# Reviewing a nanobody interface on a HEAT repeat domain-containing protein

The target is a HEAT repeat domain-containing protein, and the binder is a nanobody.

Target sequence: MLSYFTDELPPAIQSVIQSPAGTTFEQIANQAVSALTMLDSPDVQSTAGQSVLVFLQGRGDSRQQEFVDRALQVMDKFPNYPRPRAAVALQALKTLAQKAS

Starting nanobody: QVQLQESGGGSVQAGGSLKLSCAASGRTLSYYAIGWFRQAPGQDREFVATITTSGGTDYADSVKGRFTISRDNAKNTGYLQMNSLKPEDTAVYYCAALIILYSGTRFIVYYWGQGTQVTVSS

Predicted complex (target, then binder):
Amino acid sequence: MLSYFTDELPPAIQSVIQSPAGTTFEQIANQAVSALTMLDSPDVQSTAGQSVLVFLQGRGDSRQQEFVDRALQVMDKFPNYPRPRAAVALQALKTLAQKAS
Amino acid sequence: QVQLQESGGGSVQAGGSLKLSCAASGRTLSYYAIGWFRQAPGQDREFVATITTSGGTDYADSVKGRFTISRDNAKNTGYLQMNSLKPEDTAVYYCAALIILYSGTRFIVYYWGQGTQVTVSS
């Protein structure tokens, strides 16, 4: 019998994906990097990172949108490998956080 | 923030049909998969159906062939058509905006709806 599972995001990540209107794209990315680096499981980091990138889809300028979509596509190349998925997500969010200026 | 509101629940005799709607306000649902879950009294919430951002569907075995999940991104709404209803389908039905994780059997739910009661009498 197959079971379906519902995961919960870490509280800090839940806060990020509930950011109020007016929070900038790079502020969201910065908060996510801070939250992700405190997690000790690549599986949890991968899930949380993916969740933030999905939250960022369609936001920001066209280059930021393309970058978010590309990062998610790269993660899809590693569907069962949490360490490389976590690394891609964290690296992408760090880059997005640095584009504030 | 996305708010999800279910509608279309109610009472129906066995063999009947109902169509549930899940209307979203705020951000577009187009970036999320939509899921339907149900919870009967004294039981855990169970998976019913999902539809991906690209329209791919998956169903629990207990509802396969009887229920059809769909979405209309232009109306920011998901749907669950429930046919051939049985008393064991009686539950509170919840919609969810979610992502489907790598095995296809795990979800991260961003937003839950408030729930709508479906009662199927014999």
């Amino acid at each position: 019998m197959l079971s379906y599972f519902t995961d919960e995001l870490p509280p800090a990540i839940q806060s990020v994906i509930q950011s109020p209107a007016g929070t900038t794209f790079e502020q969201i990315a910065n908060q996510a990097v801070s939250a992700l680096t405190m997690l000790d499981s690549p599986d949890v980091q991968s899930t949380a990172g993916q969740s933030v990138l999905v939250f960022l889809q369609g936001r920001g300028d066209s280059r930021q949108q393309e970058f978010v979509d590309r990062a998610l596509q790269v993660m899809d190349k590693f569907p069962n490998y949490p360490r490389p998925r976590a690394a891609v997500a964290l690296q992408a969010l760090k880059t997005l956080a640095q584009k504030a200026s | 923030q996305v708010q999800l509101q279910e509608s279309g629940g109610g009472s129906v005799q066995a063999g009947g049909s109902l169509k549930l709607s899940c209307a979203a306000s705020g951000r577009t649902l187009s970036y999320y998969a939509i899921g339907w879950f149900r919870q009967a009294p004294g039981q855990d919430r169970e998976f019913v159906a999902t539809i991906t951002t690209s329209g791919g569907t998956d169903y629990a075995d207990s509802v396969k062939g009887r229920f059809t999940i769909s979405r209309d991104n232009a109306k920011n709404t998901g749907y669950l058509q429930m046919n051939s209803l049985k008393p064991e389908d009686t539950a509170v039905y919840y919609c969810a905006a979610l992502i489907i994780l790598y095995s296809g059997t795990r979800f991260i739910v961003y937003y839950w709806g408030q729930g709508t009661q479906v009662t199927v009498s014999s």

Both chains are numbered sequentially. Every structure and every binding outcome here is computed from models, not measured, so read each effect as a prediction.

## L101D

The interaction between the target and the L101D variant is predicted to suffer badly. In the starting design, the binder's Leu101, in CDR3, packs against the target's Thr47. With Asp101, the model finds no placement it can trust. A likely reason is that a charged side chain poorly replaces a greasy one at this contact. The starting design remains the working design.

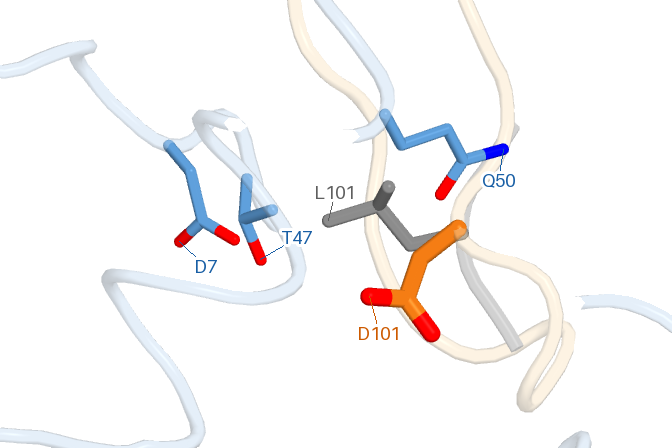
Close-up of L101D laid onto the earlier design's pose, with the old side chain gray, the new one orange, and target residues Asp7, Thr47 and Gln50 blue. In every panel, a dashed line is a polar contact in that particular model; the text counts only contacts that most of the models share.

## V109E

The binder is changed by V109E. What follows for binding is, by prediction, severe impairment. Val109, also in CDR3, rests on the target's Thr6. Glu109 leaves the complex without a reliable modelled pose. The added charge and length probably suit this small, nonpolar contact badly. The mutation is dropped.

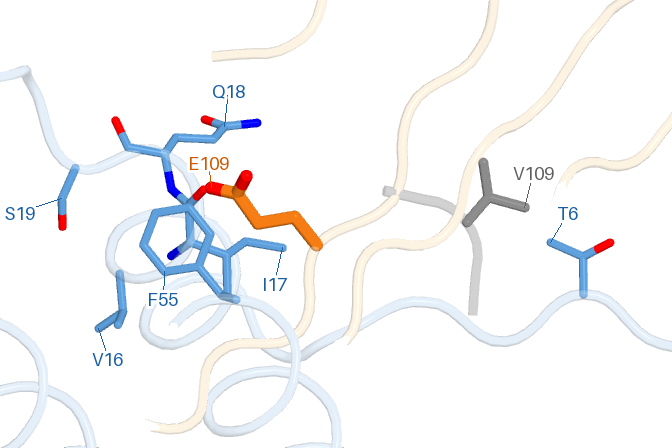
Close-up of V109E laid onto the earlier design's pose, with target residues Thr6, Val16, Ile17, Gln18, Ser19 and Phe55.

## D58N

The D58N variant is predicted to bind the target better. Asp58 sits in CDR2, where it makes only marginal contact with the target's Tyr4. Asn58 hydrogen-bonds to Tyr4, and the binder's framework Phe37 now packs on the target's Thr6. Swapping a charged group for a neutral amide may make it easier to settle beside Tyr4. D58N joins the working design.

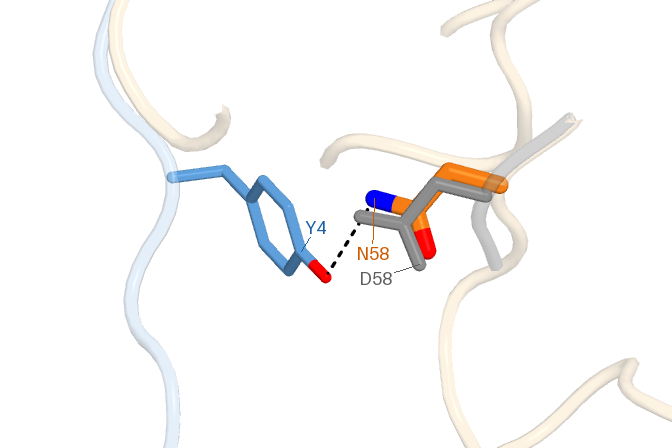
Close-up of D58N, with target residue Tyr4.

## Y102L

Honestly, the Y102L mutant looks like a large step backward, as far as the models can predict. Tyr102, in CDR3, lies against the target's Pro79 and Asn80. Leu102 yields no dependable pose. Leucine is still greasy but lacks both the aromatic ring and the hydroxyl, so one or both probably matter. The working design keeps Tyr102.

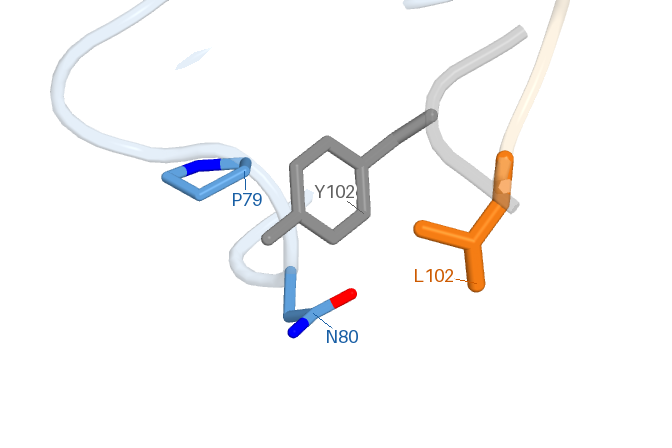
Close-up of Y102L laid onto the earlier design's pose, with target residues Pro79 and Asn80.

## Y110F

Versus the working design, the Y110F variant is probably the much stronger binder, according to the prediction. Tyr110, in CDR3, packs on the target's Ile17, Ser51, Val54 and Phe55, and its side chain hydrogen-bonds to the backbone of Ser51. Phe110 keeps all the packing and gives up the hydrogen bond. The contacts alone therefore don't explain the gain. One possibility is that a ring without a hydroxyl pays less to leave water. Y110F is carried forward alongside D58N.

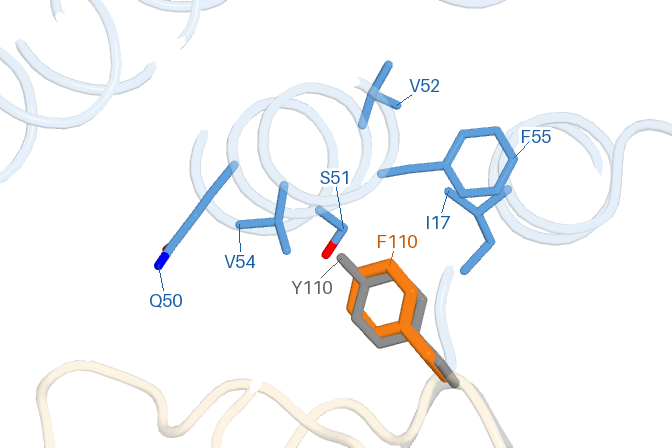
Close-up of Y110F, with target residues Ile17, Gln50, Ser51, Val52, Val54 and Phe55.

## F107Y

The interaction between the target and the F107Y variant is predicted to suffer greatly. The binder's Phe107, in CDR3, packs on the target's Tyr4 and Thr6, while its backbone hydrogen-bonds with the backbones of Phe5 and Asp7. With Tyr107, confidence in the modelled placement is lost. The extra hydroxyl adds both size and polarity, and either may be unwelcome here. Phe107 stays.

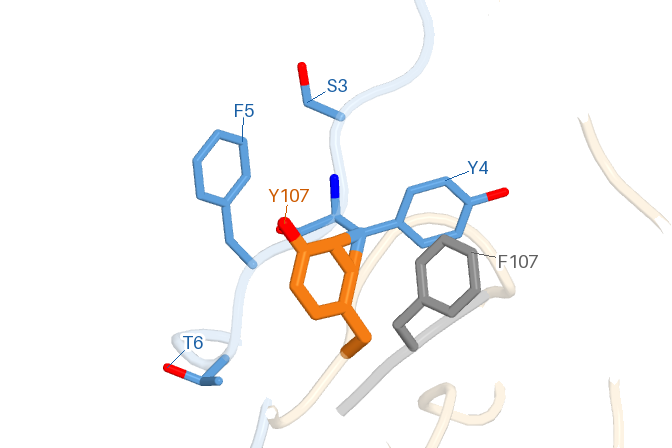
Close-up of F107Y, with target residues Ser3, Tyr4, Phe5 and Thr6.

## Y102W

The binder is changed by Y102W. What follows for binding is a predicted, and large, impairment. In the current working design, Tyr102 hydrogen-bonds to the target's Asp43 and packs on Pro79. Trp102 gives no trustworthy pose. Tryptophan keeps aromatic character, so an aromatic ring alone seems not to be enough; tyrosine's particular size and hydroxyl probably matter. The working design is unchanged.

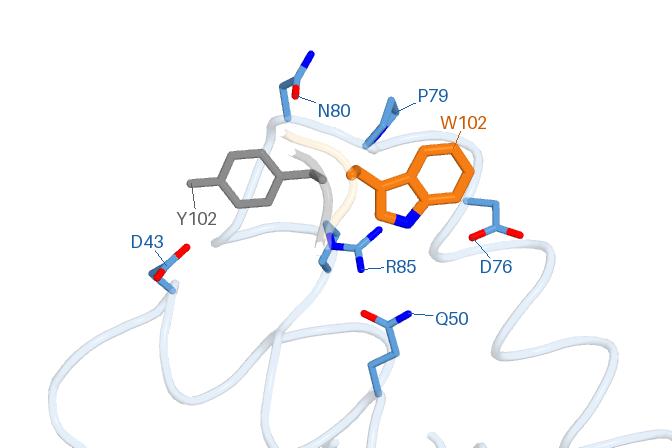
Close-up of Y102W laid onto the earlier design's pose, with target residues Asp43, Gln50, Asp76, Pro79, Asn80 and Arg85.

## I99V

The I99V variant is predicted to bind the target far worse. Ile99, in CDR3, packs on the target's Gln50, Ser51 and Val54. Val99 is nonpolar too, but slightly smaller, and the model no longer places the binder with confidence. Lost packing volume is a plausible cause, though so large a drop from so small a trim is more than the contacts can explain. Ile99 is retained.

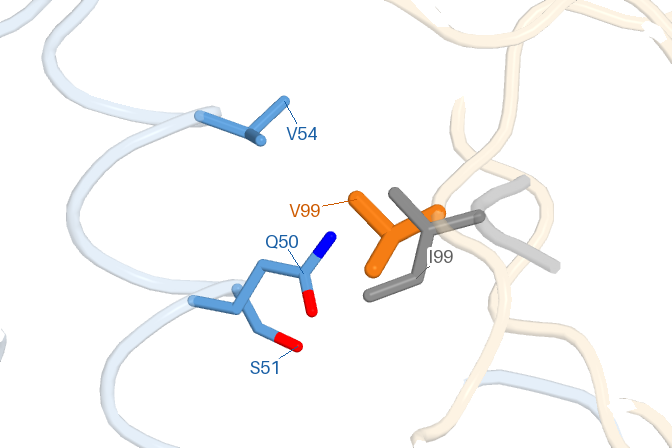
Close-up of I99V, with target residues Gln50, Ser51 and Val54.

## R27I

Honestly, the R27I mutant looks like a major step backward in the predictions. Arg27, in CDR1, uses its side chain to hydrogen-bond to the backbone of the target's Phe55 and Gln57. It also packs on Phe55, despite sitting near the like-charged Arg59. Ile27 leaves no convincing pose. It would ease the charge clash but cannot make the side-chain hydrogen bonds, which probably count for more. Arg27 stays.

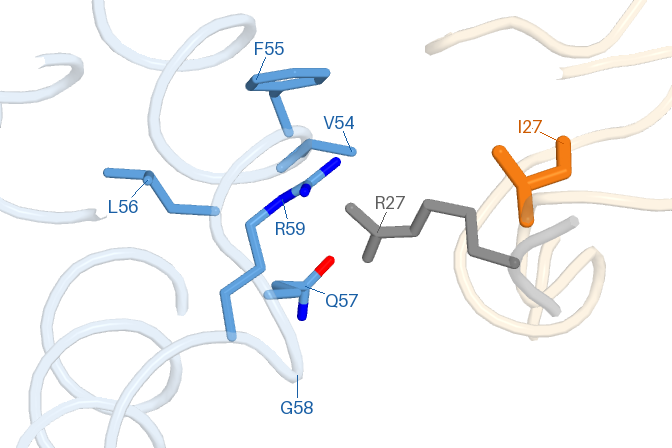
Close-up of R27I laid onto the earlier design's pose, with target residues Val54, Phe55, Leu56, Gln57, Gly58 and Arg59.

## Y31G

Versus the working design, the Y31G variant is probably the much weaker binder, on the computed evidence. Tyr31, in CDR1, covers the target's Gln57 and Gly58. Gly31 has no side chain to do so, and the modelled placement becomes unreliable. The missing bulk is the simplest explanation. The mutation is not kept.

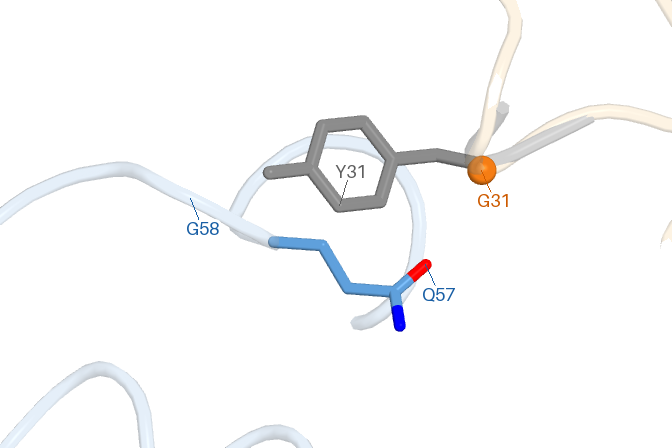
Close-up of Y31G laid onto the earlier design's pose, with target residues Gln57 and Gly58.

## F107W

The interaction between the target and the F107W variant is predicted to suffer severely. Here the binder shifts on the target. Instead of Phe107's packing on Tyr4 and Thr6, Trp107 packs on Phe5, and its backbone hydrogen-bonds with Thr6 rather than with Phe5 and Asp7. Elsewhere, the binder's Phe37 loses Thr6, Phe47 loses Tyr4, and Tyr102 loses its hydrogen bond to Asp43. Like Tyr107, Trp107 is larger than phenylalanine, so limited room may be the shared problem. Phe107 stays.

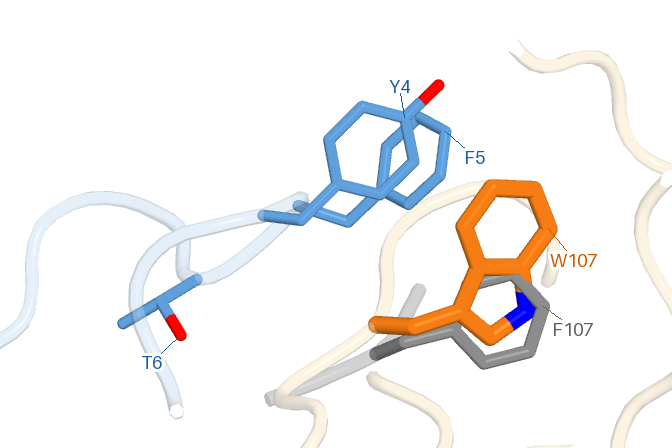
Close-up of F107W, with target residues Tyr4, Phe5 and Thr6.

## I108P

The binder is changed by I108P. What follows for binding is marked impairment, by prediction. Ile108, in CDR3, packs on the target's Asp7, Leu9 and Thr47. Pro108 gives no pose worth relying on. Proline is smaller and stiffens the backbone, so it probably disturbs both the packing and the loop. The working design keeps Ile108.

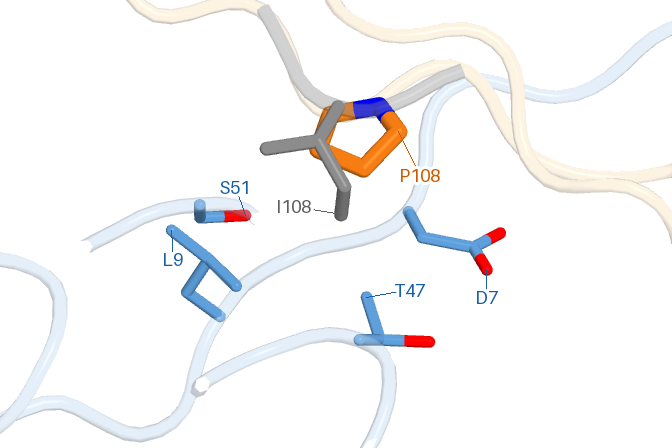
Close-up of I108P laid onto the earlier design's pose, with target residues Asp7, Leu9, Thr47 and Ser51.

## T53K

The T53K variant is predicted to bind the target better. Thr53, in CDR2, has no steady contact with the target. Lys53 is longer and positively charged, yet it only grazes the target's Gln57. So slight a contact does not account for the improvement, and the cause remains open. T53K joins D58N and Y110F in the working design.

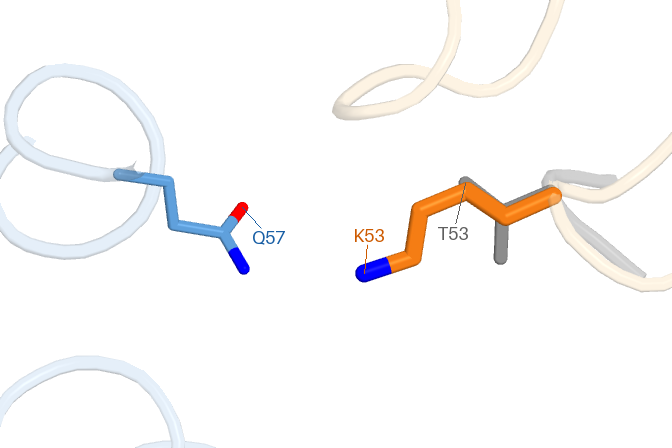
Close-up of T53K, with target residue Gln57.

## T105M

Honestly, the T105M mutant looks like a step backward, in prediction at least. Thr105, in CDR3, packs on the target's Leu2 and Tyr4, and its backbone hydrogen-bonds with that of Phe5. Met105 keeps the backbone bond and Tyr4 but loses Leu2. Nearby, the binder's Phe37 trades Thr6 for Tyr4, and the backbone of Arg45 gains a hydrogen bond to Tyr4. The longer side chain may fit less neatly than compact threonine. Thr105 stays.

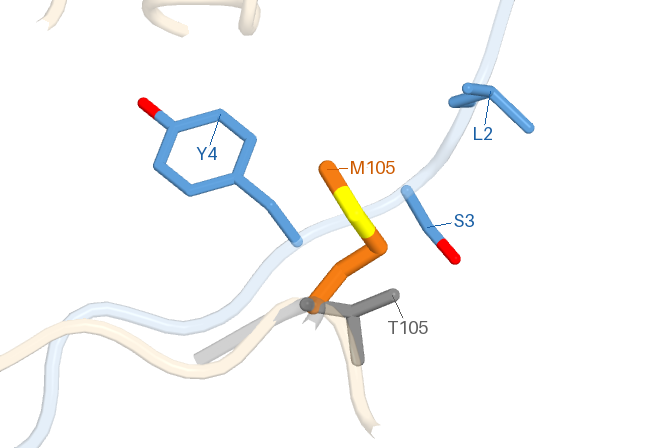
Close-up of T105M, with target residues Leu2, Ser3 and Tyr4.

## Y31T

Versus the working design, the Y31T variant is probably the far weaker binder, judging by the models. Thr31 still packs on the target's Gln57 but no longer reaches Gly58. Lys53 gains a hydrogen bond to Gln57 and Arg27 packs on Arg59, while Arg27 loses its hydrogen bond to the backbone of Val54. As with Gly31, the small replacement probably covers too little surface. Tyr31 remains.

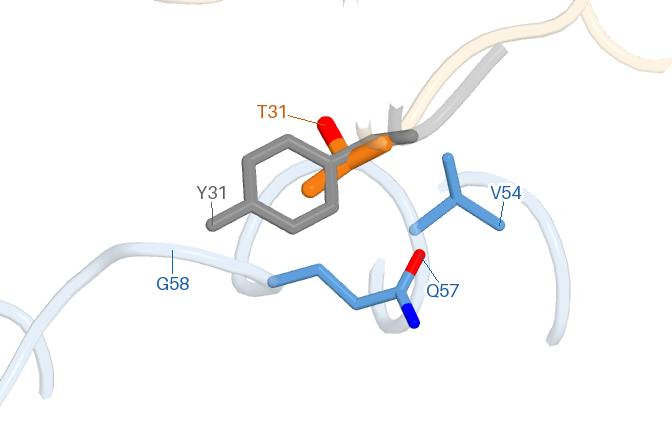
Close-up of Y31T, with target residues Val54, Gln57 and Gly58.

## R106G

The interaction between the target and the R106G variant is predicted to suffer heavily. Arg106, in CDR3, forms a salt bridge with the target's Asp7 and packs on Phe5 and Asp7. Gly106 can do neither through a side chain, and no confident placement emerges. Losing the charge pairing is a likely contributor. Arg106 is kept.

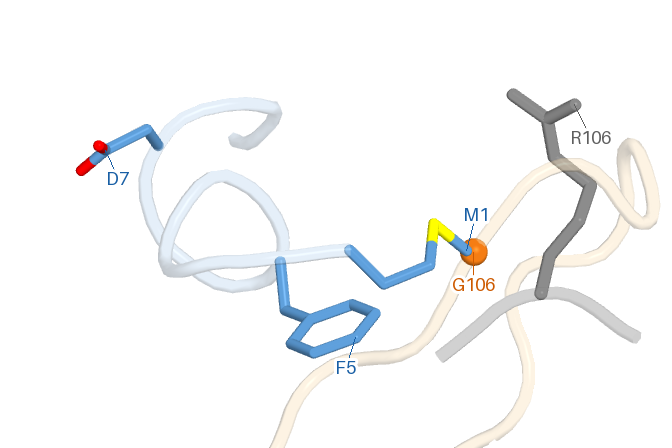
Close-up of R106G, with target residues Met1, Phe5 and Asp7.

## The resulting design

The best design carries D58N, Y110F and T53K, and is predicted to bind far better than the starting nanobody.

Final nanobody: QVQLQESGGGSVQAGGSLKLSCAASGRTLSYYAIGWFRQAPGQDREFVATITKSGGTNYADSVKGRFTISRDNAKNTGYLQMNSLKPEDTAVYYCAALIILYSGTRFIVFYWGQGTQVTVSS

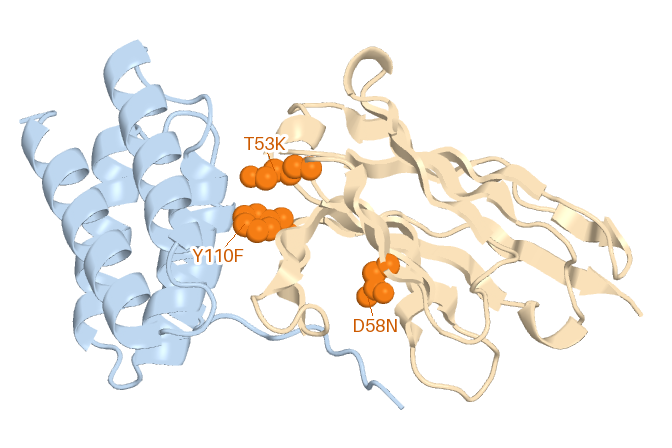
The whole final complex, with the target pale blue, the binder pale orange, and the side chains that differ from the start shown as orange spheres.

## What this target wants from a binder

The predictions favor a CDR3 that is mostly nonpolar and closely fitted. Leu101 and Val109 should not become acidic. Ile99 appears to need its full size, Ile108 should not become proline, and Phe107 tolerates neither tyrosine nor tryptophan. At 110, phenylalanine is preferred to tyrosine against Ile17, Ser51, Val54 and Phe55.

Polar groups earn their place at particular spots. Arg106 pairs with the target's Asp7, and Arg27 reaches the backbone around Val54 to Gln57. Tyr102 is favored over both leucine and tryptophan beside Pro79 and Asn80. Tyr31 should keep its bulk over Gln57 and Gly58, and Thr105 is better left compact.

In CDR2, Asn58 and Lys53 are both favored, but with less certain reasons: neither has a notable target contact in the final model. Phe37, Phe47, Tyr32 and Trp112 also touch the target there, but they were never varied, so their importance remains untested.